Designing a minibinder against a bacterial ASCH domain protein

The target, a bacterial ASCH domain-containing protein: MKILSIKQPWAWLIVEGLKDVENRTWYTNFRGKFLVHAGKSFDDLGYYYLLHWGNTKEKKAISEMLPSKSDFYKGGIVGISEVVNCVTKSESIWFEGPFGFMLGESRPLDFIPLKGKLGFFESEELKIFTAKSCKILKDNSVKIAEDEMMEGGTGGSRE

The starting binder, a helical minibinder of 89 residues: MSKAEELEEILLKELGNPNEEAKKLAAMAKAAVEEAEKKGKKVDEKDVEKIGKAALKVLDDADKHKFFAGLNKFENKYGIDKFGKVHRS

Predicted complex (target, then binder):
Amino acid sequence: MKILSIKQPWAWLIVEGLKDVENRTWYTNFRGKFLVHAGKSFDDLGYYYLLHWGNTKEKKAISEMLPSKSDFYKGGIVGISEVVNCVTKSESIWFEGPFGFMLGESRPLDFIPLKGKLGFFESEELKIFTAKSCKILKDNSVKIAEDEMMEGGTGGSRE
Amino acid sequence: MSKAEELEEILLKELGNPNEEAKKLAAMAKAAVEEAEKKGKKVDEKDVEKIGKAALKVLDDADKHKFFAGLNKFENKYGIDKFGKVHRS
């Protein structure tokens, strides 16, 4: 299964089903399910803007749902999503472009530490776990057999 | 009062008793709006990002929240969503 590294807080917004677009400077022909990897870097500017993002009821609700900065998991797998299209225009409040990956159903997963890479990538270490996670998602359950290494406390890692 | 002057006034009011670095940031925000108005264009996203990053670097945590609250007040008043588009994901 392909993996995409996304900075926090944007990865959290995707896996919680709040953000339906991933913005990139590059086009992709990839369609299908991918693991959401939360990068090591944090987008502080985006986070502070979201905390004060409140000109509609929807935006204000999102601001109020945001965890504290220290509560975000970083440097690993945080969920699963799907690329259903790659567009240059969208009415989504999340679209900035120049390319938007339109996202299908997104779900959080238990945290799995992993080094990120640029673009879509694969991990041999995750092939067995990915099969388990896909099965668990079909059963609406997350198997936590490897959770001891994935528990980084509330929010995952520090700034 | 111009939009640029109003942005600076909003930011300084939110900050309350700004230090010199906070005053400089408010002036930078004003200058970005002035330049955009002269050109008949939207505020340059690079200027928006530069101002936001500078605020994160030089302001303490309380003043960061006040500064971004002021930016949001200005955007809401004019129906502008420009500062909300500064993310790289």

The site centred on a target helix bearing Asp44, Leu45, Tyr48, Tyr49 and His52, with Trp10, Trp53, Asn55 and Glu96 nearby. Such a surface offers aromatic rings to pack against, along with polar groups for hydrogen bonding. The starting binder met it mainly with its fourth helix, assisted by the third and fifth.

All structures and binding changes described here were predicted by computation, and none was confirmed by measurement. Each candidate was built from the best design up to that point, called the parent, and compared with it. Edits always refer to binder residues.

The first candidate carried Lys64→Leu + Asn72→Val + Lys82→Pro, and was predicted to bind the target less readily. Leu64 lay against target Tyr48, as the lysine had. Val72 gave up a hydrogen bond to the backbone of target His52 and spread its contact to Tyr49 and Trp53. Position 82 had no lasting contact before or after. No single edit could be blamed, and the parent was kept.

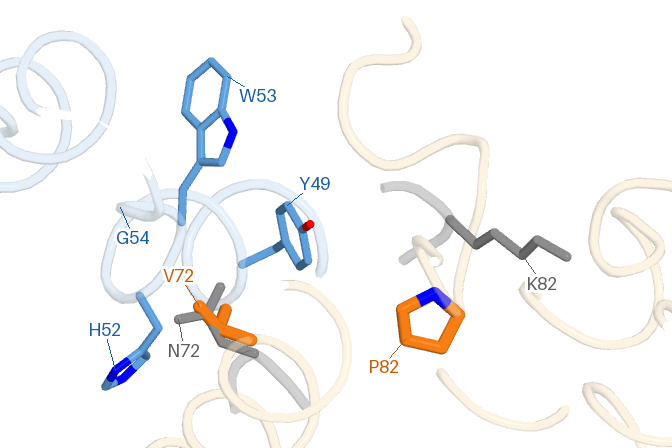
Asn72→Val and Lys82→Pro, with old side chains in gray, new ones in orange, and target Tyr49, His52, Trp53 and Gly54 in blue. Throughout, dashed lines are the polar contacts of just the one model drawn; the description keeps to bonds found in a majority of the models.

When Lys64→Leu + Asn72→Val + Asp81→Asn was introduced, the computed verdict for binding was little change. Leu64 and Val72 behaved as in the previous candidate. Position 81 lost a glancing contact with target Tyr49, and binder His87 left target Trp10. The valine's broader nonpolar contact may have offset its missing hydrogen bond, but the edits were not separated. None was carried forward.

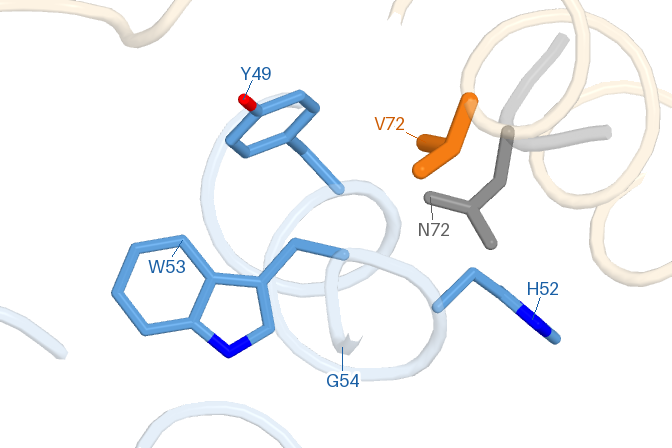
Asn72→Val beside target Tyr49, His52, Trp53 and Gly54.

According to the prediction, His65→Lys made the binder much worse at holding the target. The histidine had rested on target Tyr48 and His52, hydrogen bonding to His52 through both backbone and side chain. Lysine only grazed these residues, and binder His87 again lost target Trp10. A long, flexible, charged side chain seemed a poor substitute for a compact hydrogen-bonding one.

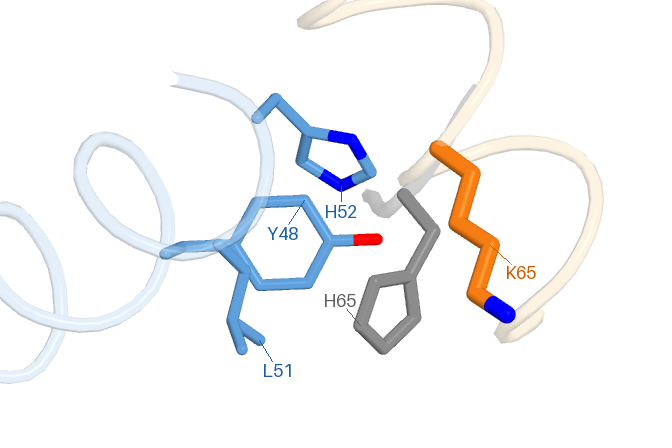
His65→Lys beside target Tyr48, Leu51 and His52.

With Phe68→Met, the binder was predicted to bind far less readily. Phe68 had sat in the middle of the site, among target Leu45, Tyr48, Tyr49 and His52. The variant could not be placed reliably, so its contacts were unknown. Methionine is also hydrophobic, but it probably could not replace a broad, rigid ring among these aromatic neighbours.

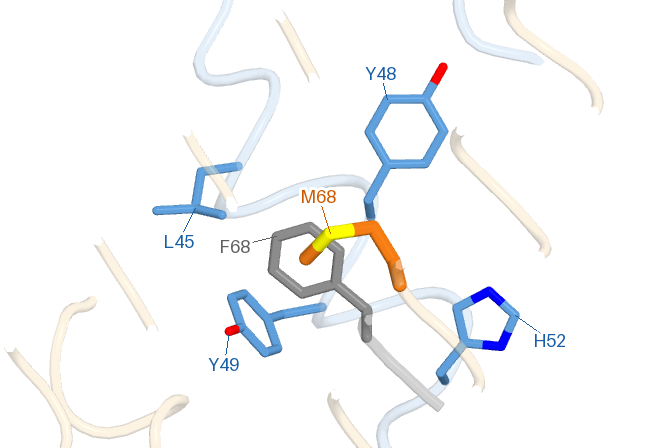
Phe68→Met with target Leu45, Tyr48, Tyr49 and His52.

When Lys64→Glu was introduced, the computed verdict for binding was severe impairment. Lys64 had leaned on target Tyr48, and no dependable bound arrangement emerged with glutamate. Lysine can lay its hydrocarbon stem along a ring, whereas glutamate has a shorter stem and a negative charge, which may have suited this spot poorly.

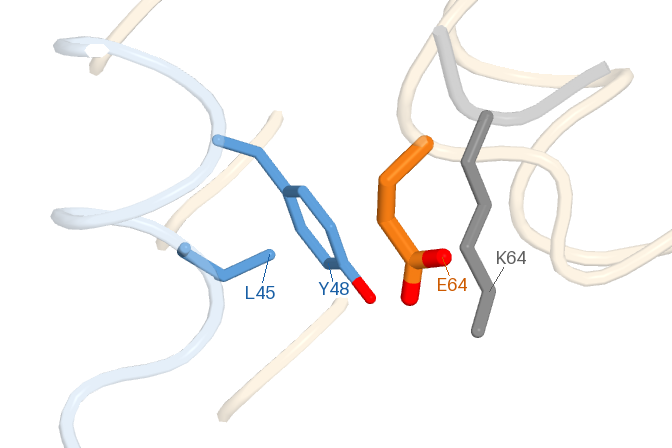
Lys64→Glu with target Leu45 and Tyr48.

According to the prediction, Leu56→Glu left the binder much worse at holding the target. From the third helix, Leu56 had covered target Asp44, Leu45 and Tyr48. The variant's placement was uncertain, but a carboxylate here would plausibly repel Asp44 and be costly to bury against Leu45. The starting design remained the parent.

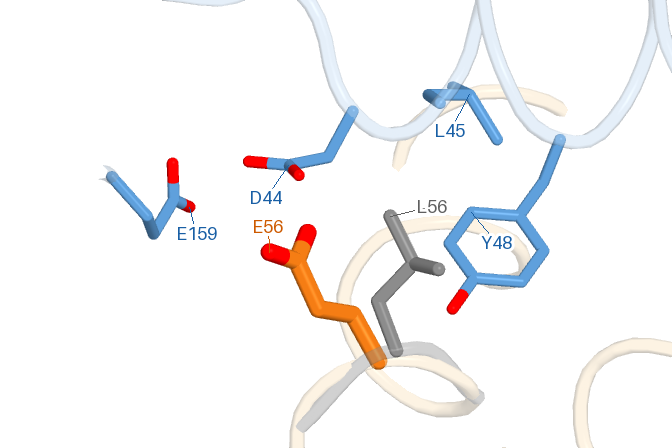
Leu56→Glu, with the variant laid onto the parent's pose, near target Asp44, Leu45 and Tyr48.

Carrying Lys64→Leu + His65→Asn + His87→Phe, the binder was predicted to bind more readily. Leu64 stayed on target Tyr48, and Asn65 preserved the histidine's packing and its hydrogen bonds to target His52. His87 had touched target Trp10 and bonded to Glu96, but Phe87 lay on target Leu45 and Tyr49, good partners for a nonpolar ring. The binder shifted, its Arg88 reaching target Trp10 and Tyr49 while its Leu56 left Tyr48. The new contacts of Phe87 and Arg88 offered a plausible explanation, although no edit was isolated. This candidate became the parent, with all three edits.

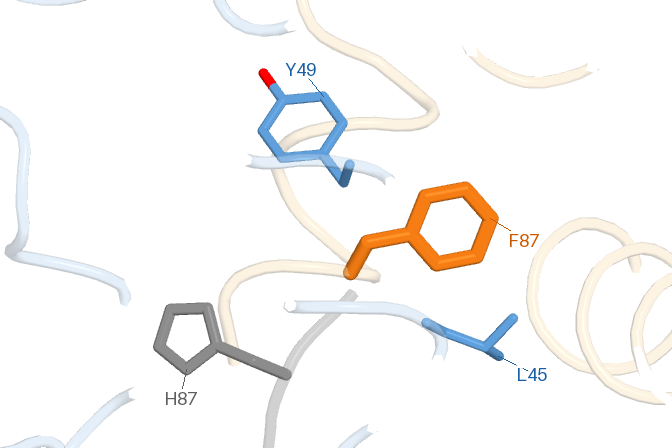
His87→Phe beside target Leu45 and Tyr49, with the old binder laid onto the new pose.

When Gly52→Ala + Asn65→Asp + Asn76→Asp was introduced, the computed verdict for binding was impairment. Binder Ala52 made fuller contact with target Leu45, and Asp76 stayed against target Asn55. Asp65 kept the hydrogen bonds to target His52 but lost its packing there. Binder Asp61 gained a salt bridge to target Lys69, while Arg88 stopped packing against target Tyr49. Stripping water from the new carboxylates may have cost more than was gained, and the edits were dropped.

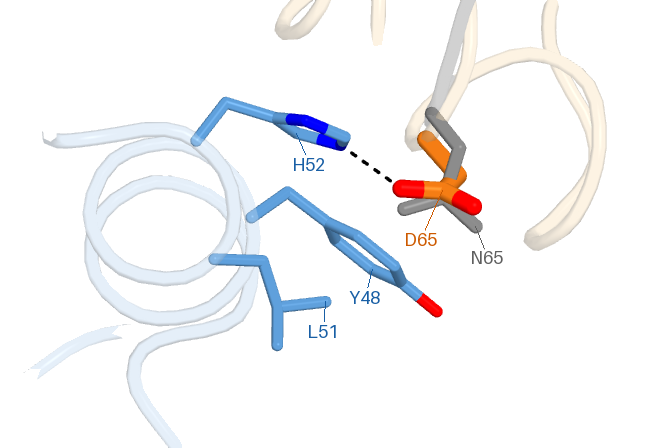
Asn65→Asp beside target Tyr48, Leu51 and His52.

According to the prediction, Leu56→Arg + Ala69→Tyr + Lys85→Ala made the binder worse at holding the target. Arg56 traded packing against target Asp44 and Leu45 for a salt bridge to Asp44. Tyr69 touched target His52 as alanine had, and Ala85 scarcely reached target Glu96, where the lysine had rested. Binder Asp61 and Asp81 also gained contacts. The lost packing may have outweighed these additions, though the effects could not be separated.

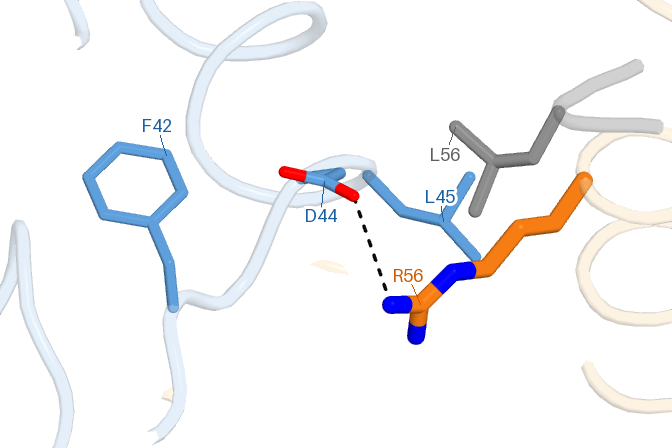
Leu56→Arg beside target Phe42, Asp44 and Leu45.

With Leu56→Phe, the binder was predicted to bind far less readily. The ring met target Asp44 and Leu45 just as leucine had, and binder Arg88 gained contact with target Trp94, so the contacts did not explain the loss. Taken with the glutamate and arginine candidates, the result suggested that leucine's shape mattered as well as its nonpolar character.

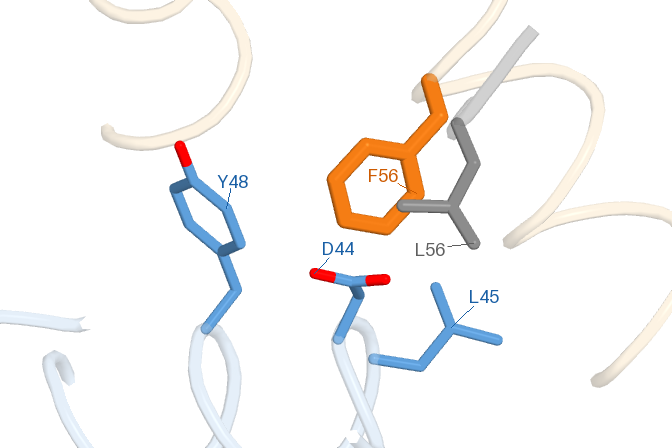
Leu56→Phe beside target Asp44, Leu45 and Tyr48.

When Asn76→Leu + Gly84→Ala + Arg88→Glu was introduced, the computed verdict for binding was severe impairment. Leu76 remained on target Asn55, and Ala84 gained packing and a backbone hydrogen bond with target Tyr49. Arg88, however, had touched target Trp10, Tyr49 and Trp53 and formed a salt bridge with Glu96. Glu88 merely brushed target Asn23, and the binder shifted. Charge reversal near Glu96 was the likeliest cause, but it was not tested alone.

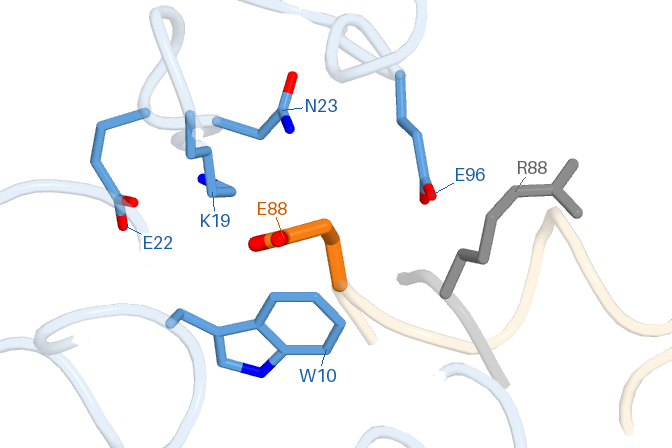
Arg88→Glu with target Trp10, Lys19, Glu22, Asn23 and Glu96, with the old binder laid onto the new pose.

According to the prediction, Lys82→Pro made the binder better at holding the target. Neither residue at this loop position made lasting contact. Binder Asp61 exchanged its hydrogen bond to target Tyr48 for packing, paired with target Lys69 and approached the like-charged Asp44. Binder Asn76 left target Asn55, and Arg88 lost its hydrogen bond to target Tyr49. Proline may have stiffened the loop usefully, although it had also appeared in the unsuccessful first candidate, among different edits. Pro82 was carried into the new parent.

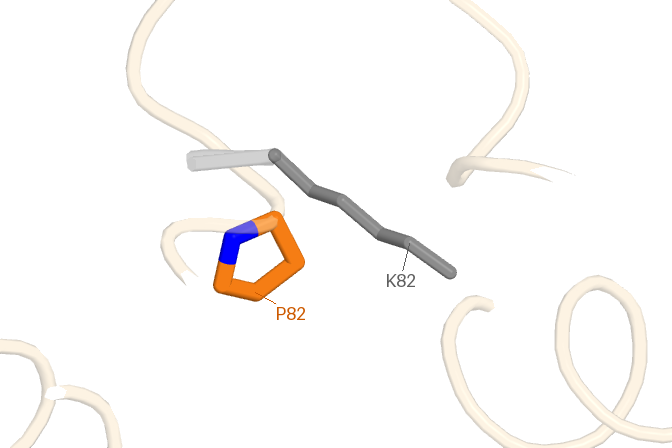
Lys82→Pro, with no target residue near enough to be drawn.

With Phe68→Ile, the binder was predicted to bind less readily. Isoleucine still met target Tyr48, Tyr49 and His52 but no longer reached Leu45. As with methionine, hydrophobicity alone seemed insufficient without the span of the ring, and Phe68 was retained.

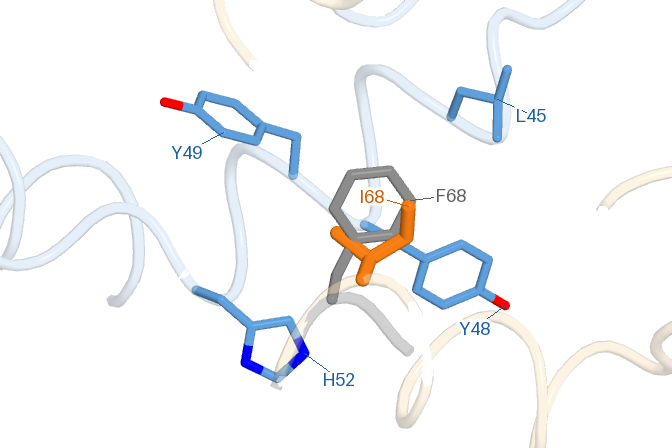
Phe68→Ile beside target Leu45, Tyr48, Tyr49 and His52.

When Leu64→Phe was introduced, the computed verdict for binding was severe impairment. Leu64 had rested on target Tyr48, and the variant gave no trustworthy placement. Since lysine and leucine were tolerated while glutamate and phenylalanine were not, the position appeared to prefer an aliphatic surface without negative charge or a bulky ring.

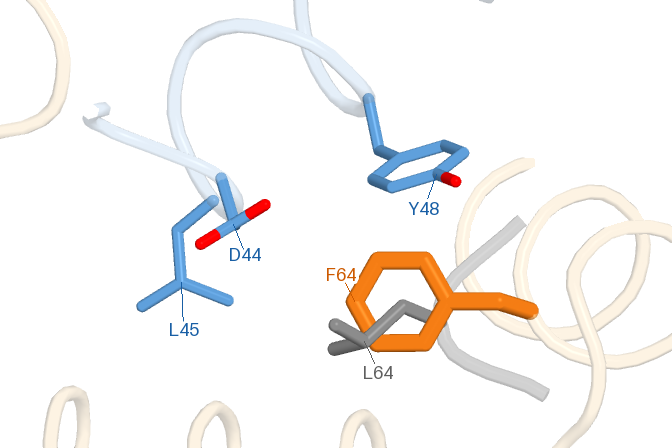
Leu64→Phe with target Asp44, Leu45 and Tyr48.

According to the prediction, Glu21→Asp made the binder better at holding the target. This position in the second helix had no persistent target contact with either residue. Elsewhere, binder Asp81 settled against target Tyr49, while Arg88 regained its hydrogen bond to Tyr49 and packed against target Trp53. The contacts did not reveal how the shorter side chain brought this about. The candidate became the parent.

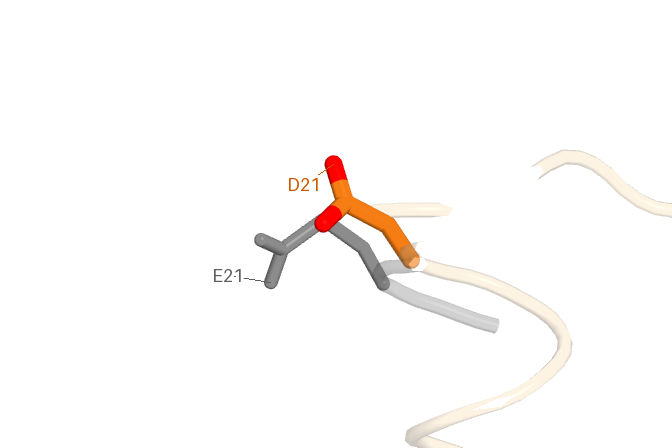
Glu21→Asp, with no target residue near enough to be drawn.

With Asn65→Ala, the binder was predicted to bind far less readily. Alanine touched target His52 and kept the backbone hydrogen bond, but lost the side-chain bond and the contact with target Tyr48. Several surrounding contacts also changed. Histidine and asparagine had both supplied the side-chain bond, while lysine and alanine had not, which suggested that it mattered. The aspartate candidate hinted that it was not sufficient. The parent was kept.

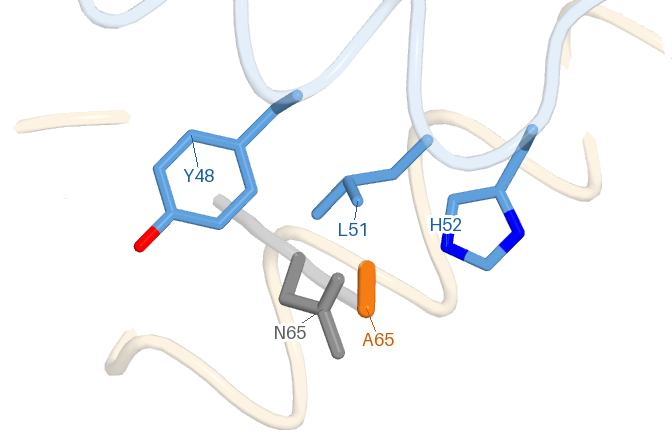
Asn65→Ala beside target Tyr48, Leu51 and His52.

The best design overall carried Glu21→Asp + Lys64→Leu + His65→Asn + Lys82→Pro + His87→Phe. Its interface was modelled with confidence, and it was predicted to bind far better than the starting binder.

Its sequence: MSKAEELEEILLKELGNPNEDAKKLAAMAKAAVEEAEKKGKKVDEKDVEKIGKAALKVLDDADLNKFFAGLNKFENKYGIDPFGKVFRS

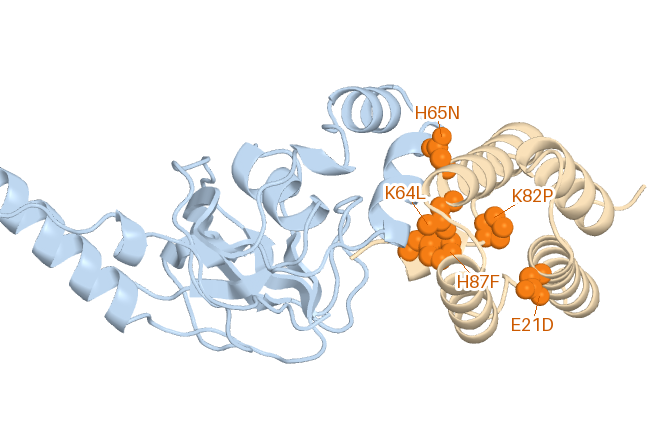
The whole final complex, with the target in pale blue, the binder in pale orange and side chains that differ from the start as orange spheres.

The predictions favored a binder that covered target Leu45, Tyr48, Tyr49 and His52 with well-fitted nonpolar side chains: Phe68 at the centre, leucines at 56 and 64, and probably Phe87. They also favored a compact, neutral hydrogen-bonding residue at binder position 65 facing target His52, and probably Arg88 lying against the target's aromatic rings and pairing with Glu96. Away from direct contact, Pro82 and Asp21 each helped. They disfavored glutamate or phenylalanine at 56 and 64, loss of the ring at 68, lysine or alanine at 65 and, less certainly, an acid at 88. An added contact or salt bridge was no assurance of better predicted binding.